The target is the CheY-P phosphatase CheX from Mucispirillum.

Target sequence: MKAEYLNCVMSGVLDVIDQCFHVECKKGKPYVYHYDINLNHLSAVIRMAGDKKGAFVLALSEDDAKKMASALIMEEKQFLDKDVMDAIGEIINMISGSAKGKLTELGFTFKLSTPAFILGKGTRLFKEVEYAPYICVPFSTEIGDFTIQVSLR

Starting minibinder sequence: MEITIKFPNPEEQKKYMARAYGKLLEIYNEYKESEKDNPDDDSLYLIMEPDEGRIVLRLGDESIEVKAKEDNSIKVKTNSPKFLEVLQ

Predicted starting complex, target first:
Amino acid sequence: MKAEYLNCVMSGVLDVIDQCFHVECKKGKPYVYHYDINLNHLSAVIRMAGDKKGAFVLALSEDDAKKMASALIMEEKQFLDKDVMDAIGEIINMISGSAKGKLTELGFTFKLSTPAFILGKGTRLFKEVEYAPYICVPFSTEIGDFTIQVSLR
Amino acid sequence: MEITIKFPNPEEQKKYMARAYGKLLEIYNEYKESEKDNPDDDSLYLIMEPDEGRIVLRLGDESIEVKAKEDNSIKVKTNSPKFLEVLQ
Repeated sequence: MKAEYLNCVMSGVLDVIDQCFHVECKKGKPYVYHYDINLNHLSAVIRMAGDKKGAFVLALSEDDAKKMASALIMEEKQFLDKDVMDAIGEIINMISGSAKGKLTELGFTFKLSTPAFILGKGTRLFKEVEYAPYICVPFSTEIGDFTIQVSLR
Repeated sequence: MEITIKFPNPEEQKKYMARAYGKLLEIYNEYKESEKDNPDDDSLYLIMEPDEGRIVLRLGDESIEVKAKEDNSIKVKTNSPKFLEVLQ
């Protein structure tokens, strides 16, 4: 994956965190992950189809999912319920939509899926398609820590 | 076992899928909370794929798959009478 594609995705993440939460977001060091296996308890995934094939993954702990959802809804969530899942889905929709807008300026045409959710560490992210390897970037915020995994080919 | 449930329109099918997701998510949370002392247990997972119209819950050897079809039906595949009763 070209560095300019990764920069579009990272810019989309930072824009969304700033616009939705108005908190500082510390970007960690990128690393490569060679498997389509869920490393955290929750992954929200969006597939990309068109000029490029790819996937966006928002990976986080269940506790961090409740924290981020609580911040978005402006209501404390104690359980990983449908409201939390919907909030996480909205966050990855905004991130991937922002990233898509920036990538479209580079000349790409593609469509994004709706978010799918995988709960349970060690389970496969996708049933019949392989998107690995991923570039993974951890993010730290006061409203929760998360990792963005991206594969774009 | 496999059960087919038929609905008169896509709206009723979607309502059933939304209720099924909510109920299976509650089961996931109940078992996840009861197994806090075993955090690396990979026998429990829940998958929700809206574009495929598919929900899967697995707990050990027991599983249930709920899949929406284009003819406004829903197919439920399970080896767990317990999970099936929750959806009824």

All structures and binding outcomes here come from computation, and none has been measured.

Q: If the binder substitutions Leu46Lys and Arg54Tyr were the only differences from the starting design, would predicted binding remain the same?

A: No, it would fall sharply, so the starting design remains the running best. Leu46, on the binder's second strand, lies against target Leu119, and their backbones hydrogen-bond. Arg54, on the third strand, sits near the similarly charged target Lys127. The mutant cannot be placed reliably on the target. A charge beside Leu119 may be unwelcome, but neither substitution is tested alone.

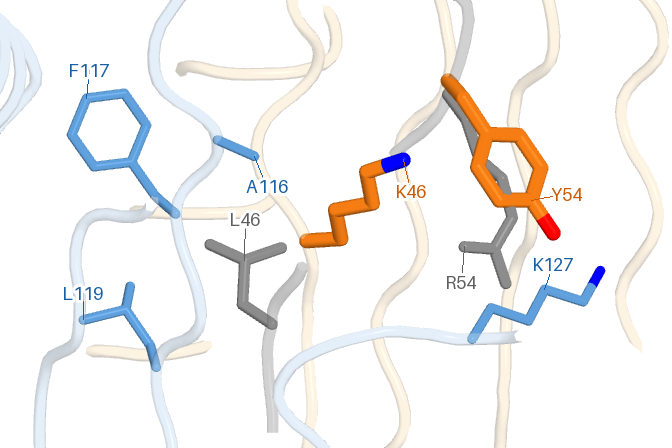
Leu46Lys and Arg54Tyr, overlaid on the earlier pose near target Leu119 and Lys127, with old side chains gray, new ones orange and target residues blue. Dashes in these pictures mark polar contacts in a single prediction; a bond that most other predictions lack is treated as absent in the text.

Q: True or false: with Glu49Thr and Pro50Leu, the binder is predicted to bind less well than the running best.

A: True, far less well, and both are dropped. Glu49 ends the second strand against target Ala116, and the loop residue Pro50 rests on target Pro115 and Ala116. Again no dependable pose emerges. Losing proline's rigidity could be responsible, though Thr49 may contribute.

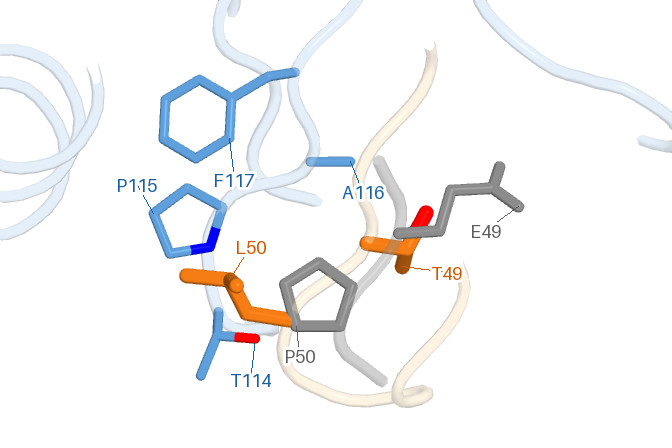
Glu49Thr and Pro50Leu beside target Pro115 and Ala116.

Q: Would swapping the running best for the Lys32Leu, Leu46Glu mutant improve our hit?

A: No, a large setback is predicted, so we keep neither. Lys32, in the first helix, hydrogen-bonds to target His41, whereas leucine only grazes target Glu62. Glu46 retains the contacts with target Leu119, but the binder shifts and its Asp40 loses a salt bridge to target Lys121. Either substitution could be the cause.

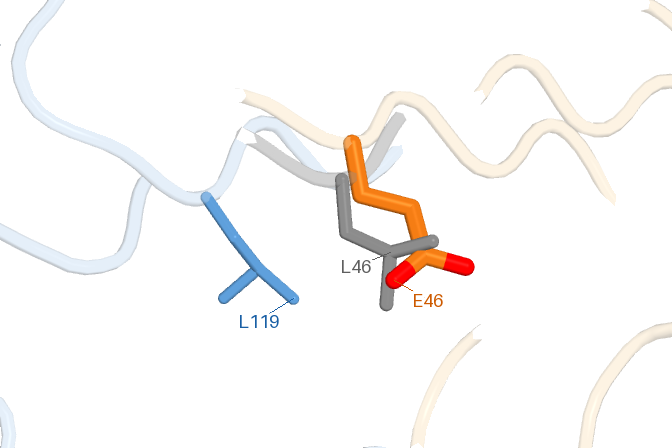
Leu46Glu beside target Leu119.

Q: Tag the Ala18Asp, Tyr45Phe mutant as better, worse or a tie.

A: Better, by prediction, and it becomes the running best. In the first helix, Ala18 has no steady contact, while aspartate just reaches the oppositely charged target Lys82. On the second strand, Phe45 meets target Thr123 as tyrosine did. Binder Tyr28 gains a hydrogen bond to the backbone of target Gly120, while binder Asn29 stops nestling against target Leu80. The credit cannot be divided between the substitutions.

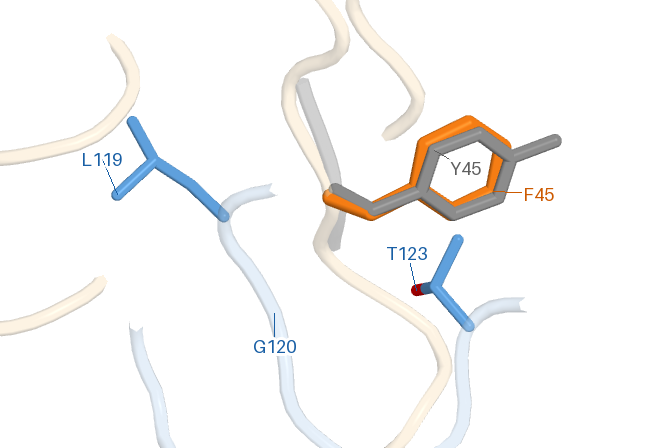
Tyr45Phe among target Leu119, Gly120 and Thr123.

Q: Is the Tyr21Phe mutant worth synthesizing if my goal is tighter binding?

A: Yes, likely so: predicted binding improves, and it is carried forward. Tyr21, in the first helix, leans on target Lys82. Phenylalanine keeps that contact and adds target Met85. Shedding the hydroxyl probably suits the greasy surface formed by methionine and lysine's hydrocarbon stem.

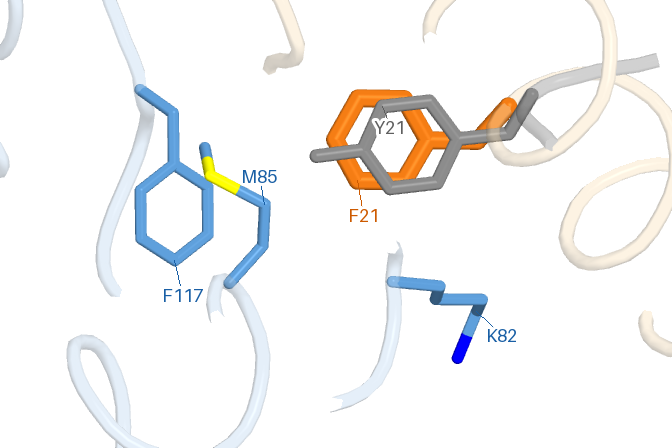
Tyr21Phe with target Lys82, Met85 and Phe117.

Q: Do Ile47Val and Ser63Thr improve binding to the target?

A: No, they are predicted to be roughly neutral and are set aside. On the second strand, Ile47 skims target Phe117 and Thr123, while the smaller valine settles against target Ile118, apparently an even trade. Position 63, on the fourth strand, makes no lasting target contact with either side chain.

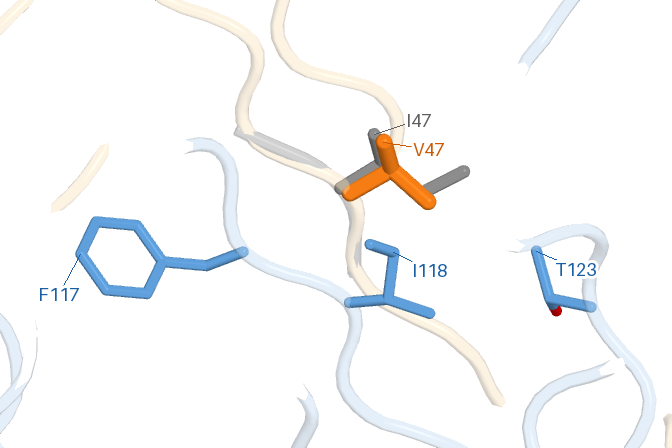
Ile47Val near target Phe117, Ile118 and Thr123.

Q: If Asn29Leu were the only difference from the running best, would predicted binding remain the same?

A: No, it would decrease, so asparagine stays. From the first helix, Asn29 hydrogen-bonds to the backbone of target Leu80. Leucine's side chain cannot, and it only brushes Leu80 and target Glu62. Binder Phe45 also loses contact with target Thr123. The hydrogen bond seems to be given up for too little in return.

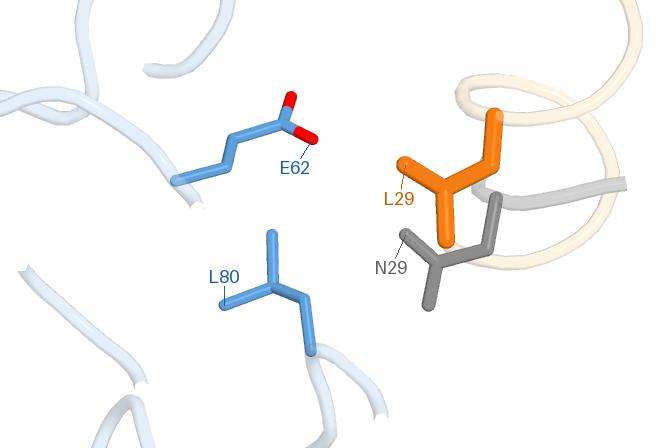
Asn29Leu near target Glu62 and Leu80.

Q: True or false: with Glu49Asp, the binder is predicted to bind less well than the running best.

A: False; predicted binding is about equal, and the running best stands. The shorter aspartate keeps the contact with target Ala116 and adds a salt bridge to target Arg47. Such bridges often yield little, because both charges must give up some surrounding water.

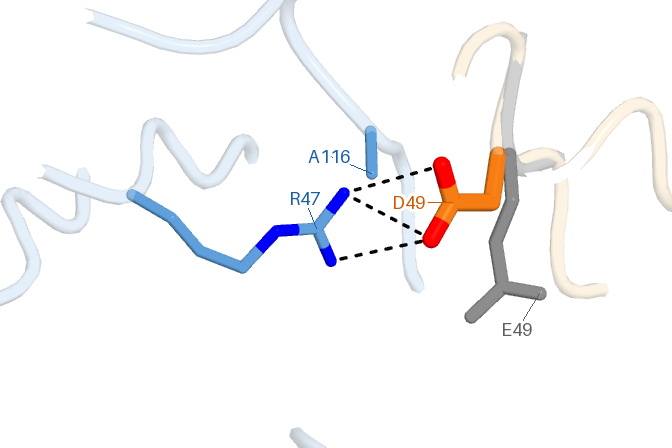
Glu49Asp with target Arg47 and Ala116.

Q: Would swapping the running best for the Asp41Pro, Ile47Val, Glu49Asp mutant improve our hit?

A: Yes, an improvement is predicted, and all three are carried forward. Asp41, in the loop before the second strand, has no steady contact. Proline there rests against target Gly122, and their backbones hydrogen-bond. Val47 again meets target Ile118, and Asp49 again pairs with target Arg47. Since those two appeared in neutral mutants, a loop stiffened by proline is a plausible explanation, but Pro41 is never tested alone.

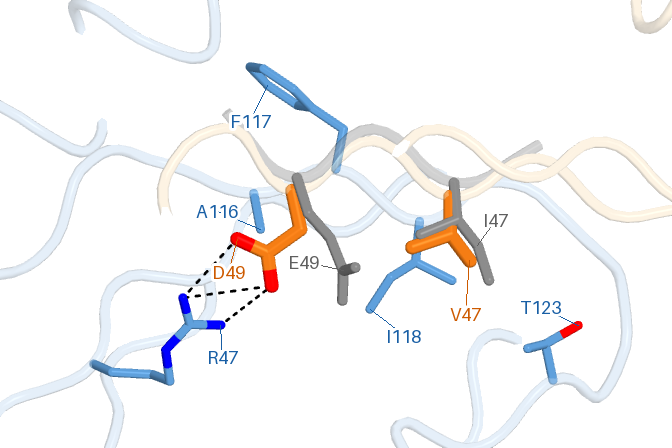
Ile47Val and Glu49Asp with target Arg47, Ala116 and Ile118.

Q: Tag the Met48Tyr mutant as better, worse or a tie.

A: A predicted tie, so methionine stays. Either residue at this second-strand position hydrogen-bonds through its backbone to that of target Phe117. Binder Pro41 and Phe45 gain contacts around target Gly120 and Lys121, while binder Pro50 loses target Pro115. These changes may cancel.

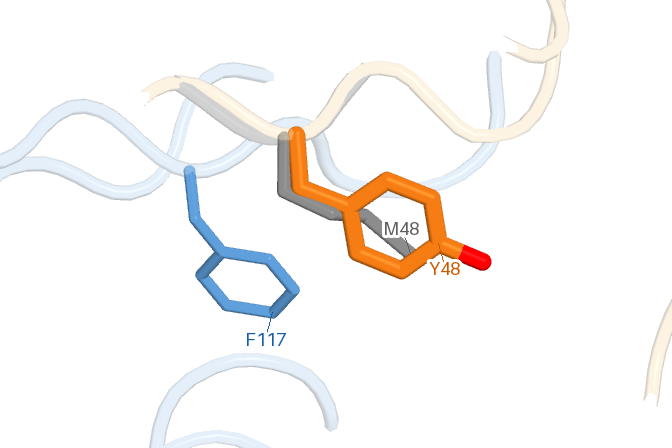
Met48Tyr beside target Phe117.

Q: Is the Glu52Thr mutant worth synthesizing if my goal is tighter binding?

A: No, it is predicted to bind worse and is dropped. Neither residue at this loop position touches the target steadily. However, neighbouring Asp51 loses its hydrogen bonds to the side chain and backbone of target Thr114 and pairs with target Arg47 instead. The cost is probably indirect, through a rearranged loop.

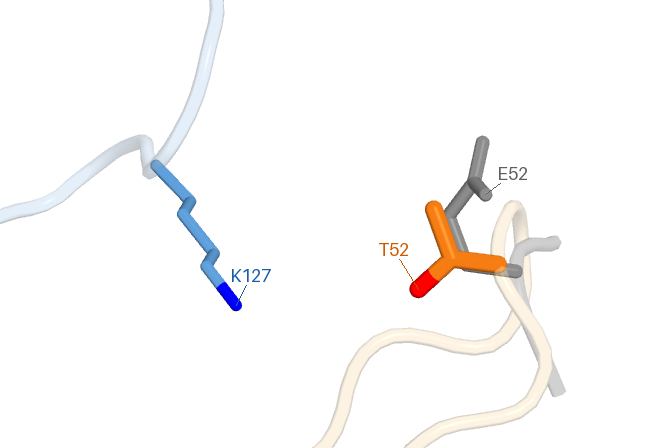
Glu52Thr near target Lys127.

Q: Does Pro50Phe improve binding to the target?

A: No, it makes predicted binding much worse, so proline stays. Pro50 fits against target Thr114, Pro115 and Ala116. Phenylalanine abandons all three for target Phe117. A compact, rigid ring seems to suit this spot, consistent with the earlier mutant containing Pro50Leu.

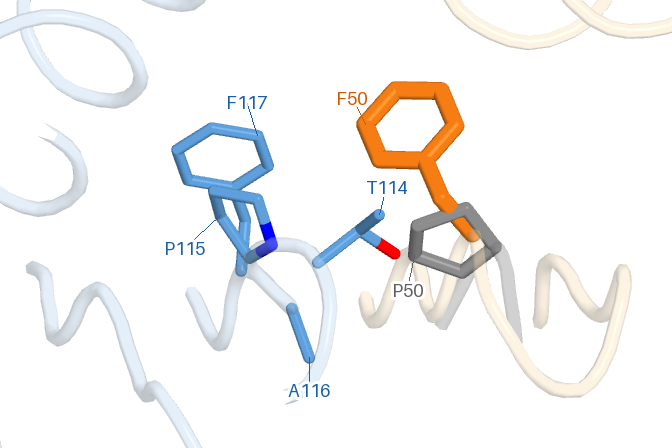
Pro50Phe with target Thr114, Pro115, Ala116 and Phe117.

Q: If Asp49Asn were the only difference from the running best, would predicted binding remain the same?

A: Yes, roughly, and aspartate is kept. Asparagine gives up the salt bridge to target Arg47, hydrogen-bonds to target Glu128 and still touches target Ala116. As with Glu49Asp, the bridge appears to matter little.

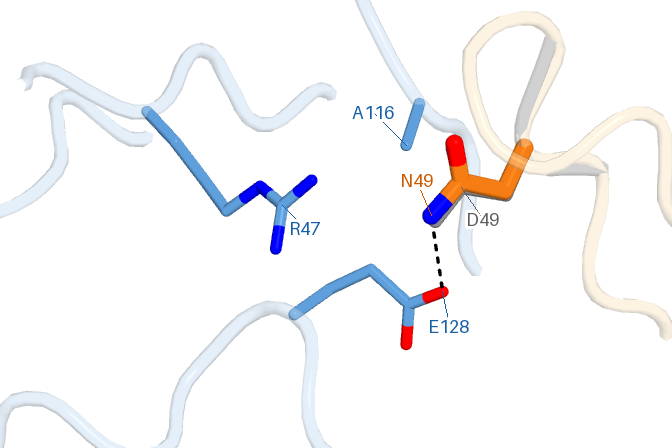
Asp49Asn with target Arg47, Ala116 and Glu128.

Q: True or false: with Met48Leu, the binder is predicted to bind less well than the running best.

A: True, and by a wide margin, so it is discarded. Leucine keeps the backbone hydrogen bond to target Phe117 and even lies against that residue. Binder Pro50 loses target Pro115, but that also happens with the tolerated tyrosine. The contacts do not explain this drop.

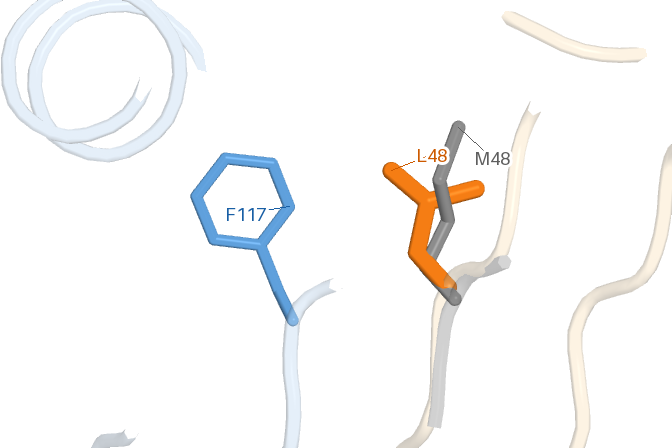
Met48Leu beside target Phe117.

Q: Would swapping the running best for the Asn29Leu, Met48Tyr mutant improve our hit?

A: No, the prediction is a lateral change, and neither is adopted. Leu29 again forfeits the hydrogen bond to target Leu80, but now sits firmly against that residue. Tyr48 keeps the backbone bond to target Phe117. Binder Leu25 gains target Leu119, Phe45 gains target Gly120 and Gly122, and Pro50 loses target Pro115. The added contact may offset the missing bond, so the cost of Asn29Leu appears to depend on context.

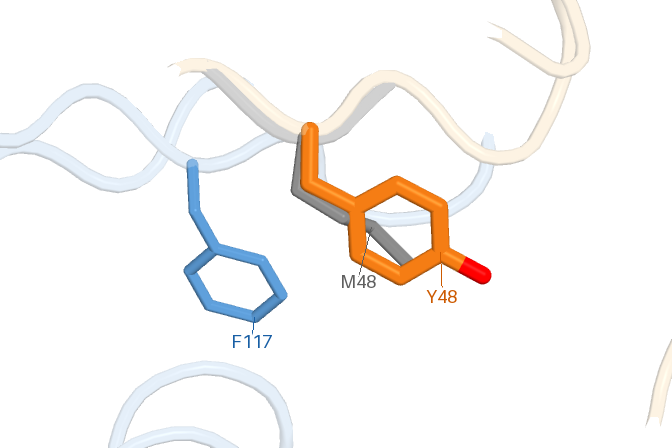
Met48Tyr beside target Phe117 in the double mutant.

The best design overall carries Ala18Asp, Tyr21Phe, Asp41Pro, Tyr45Phe, Ile47Val and Glu49Asp. It is predicted to bind far better than the starting design, with a confidently modelled interface.

Final sequence: MEITIKFPNPEEQKKYMDRAFGKLLEIYNEYKESEKDNPDPDSLFLVMDPDEGRIVLRLGDESIEVKAKEDNSIKVKTNSPKFLEVLQ

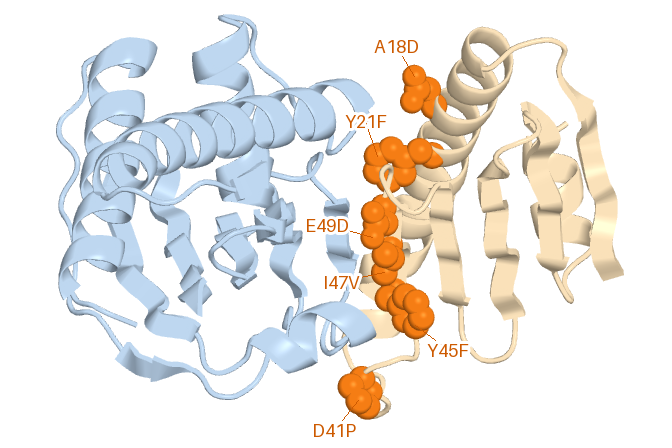
The final complex, with the target pale blue, the binder pale orange and substituted side chains as orange spheres.

For this target, the predictions favor a binder strand whose positions 46 and 48 pair backbone to backbone with target Leu119 and Phe117. Suitable side chains are leucine at 46, valine or isoleucine at 47, methionine or tyrosine at 48, and aspartate, glutamate or asparagine at 49. In the flanking loops, the best design sets Pro41 against target Gly122 and Pro50 against target Pro115, with Asp51 hydrogen-bonded to target Thr114.

On the binder's helix, the predictions favor phenylalanine at 21 against target Lys82 and Met85, and asparagine at 29 for the backbone of target Leu80. Binder Tyr28 and Lys32 supply polar partners for target Glu62.

They disfavor a larger residue in place of Pro50, leucine at 48, threonine at 52 and leucine at 29 on its own. Charge at 46 also looks risky, although it appears only alongside other substitutions.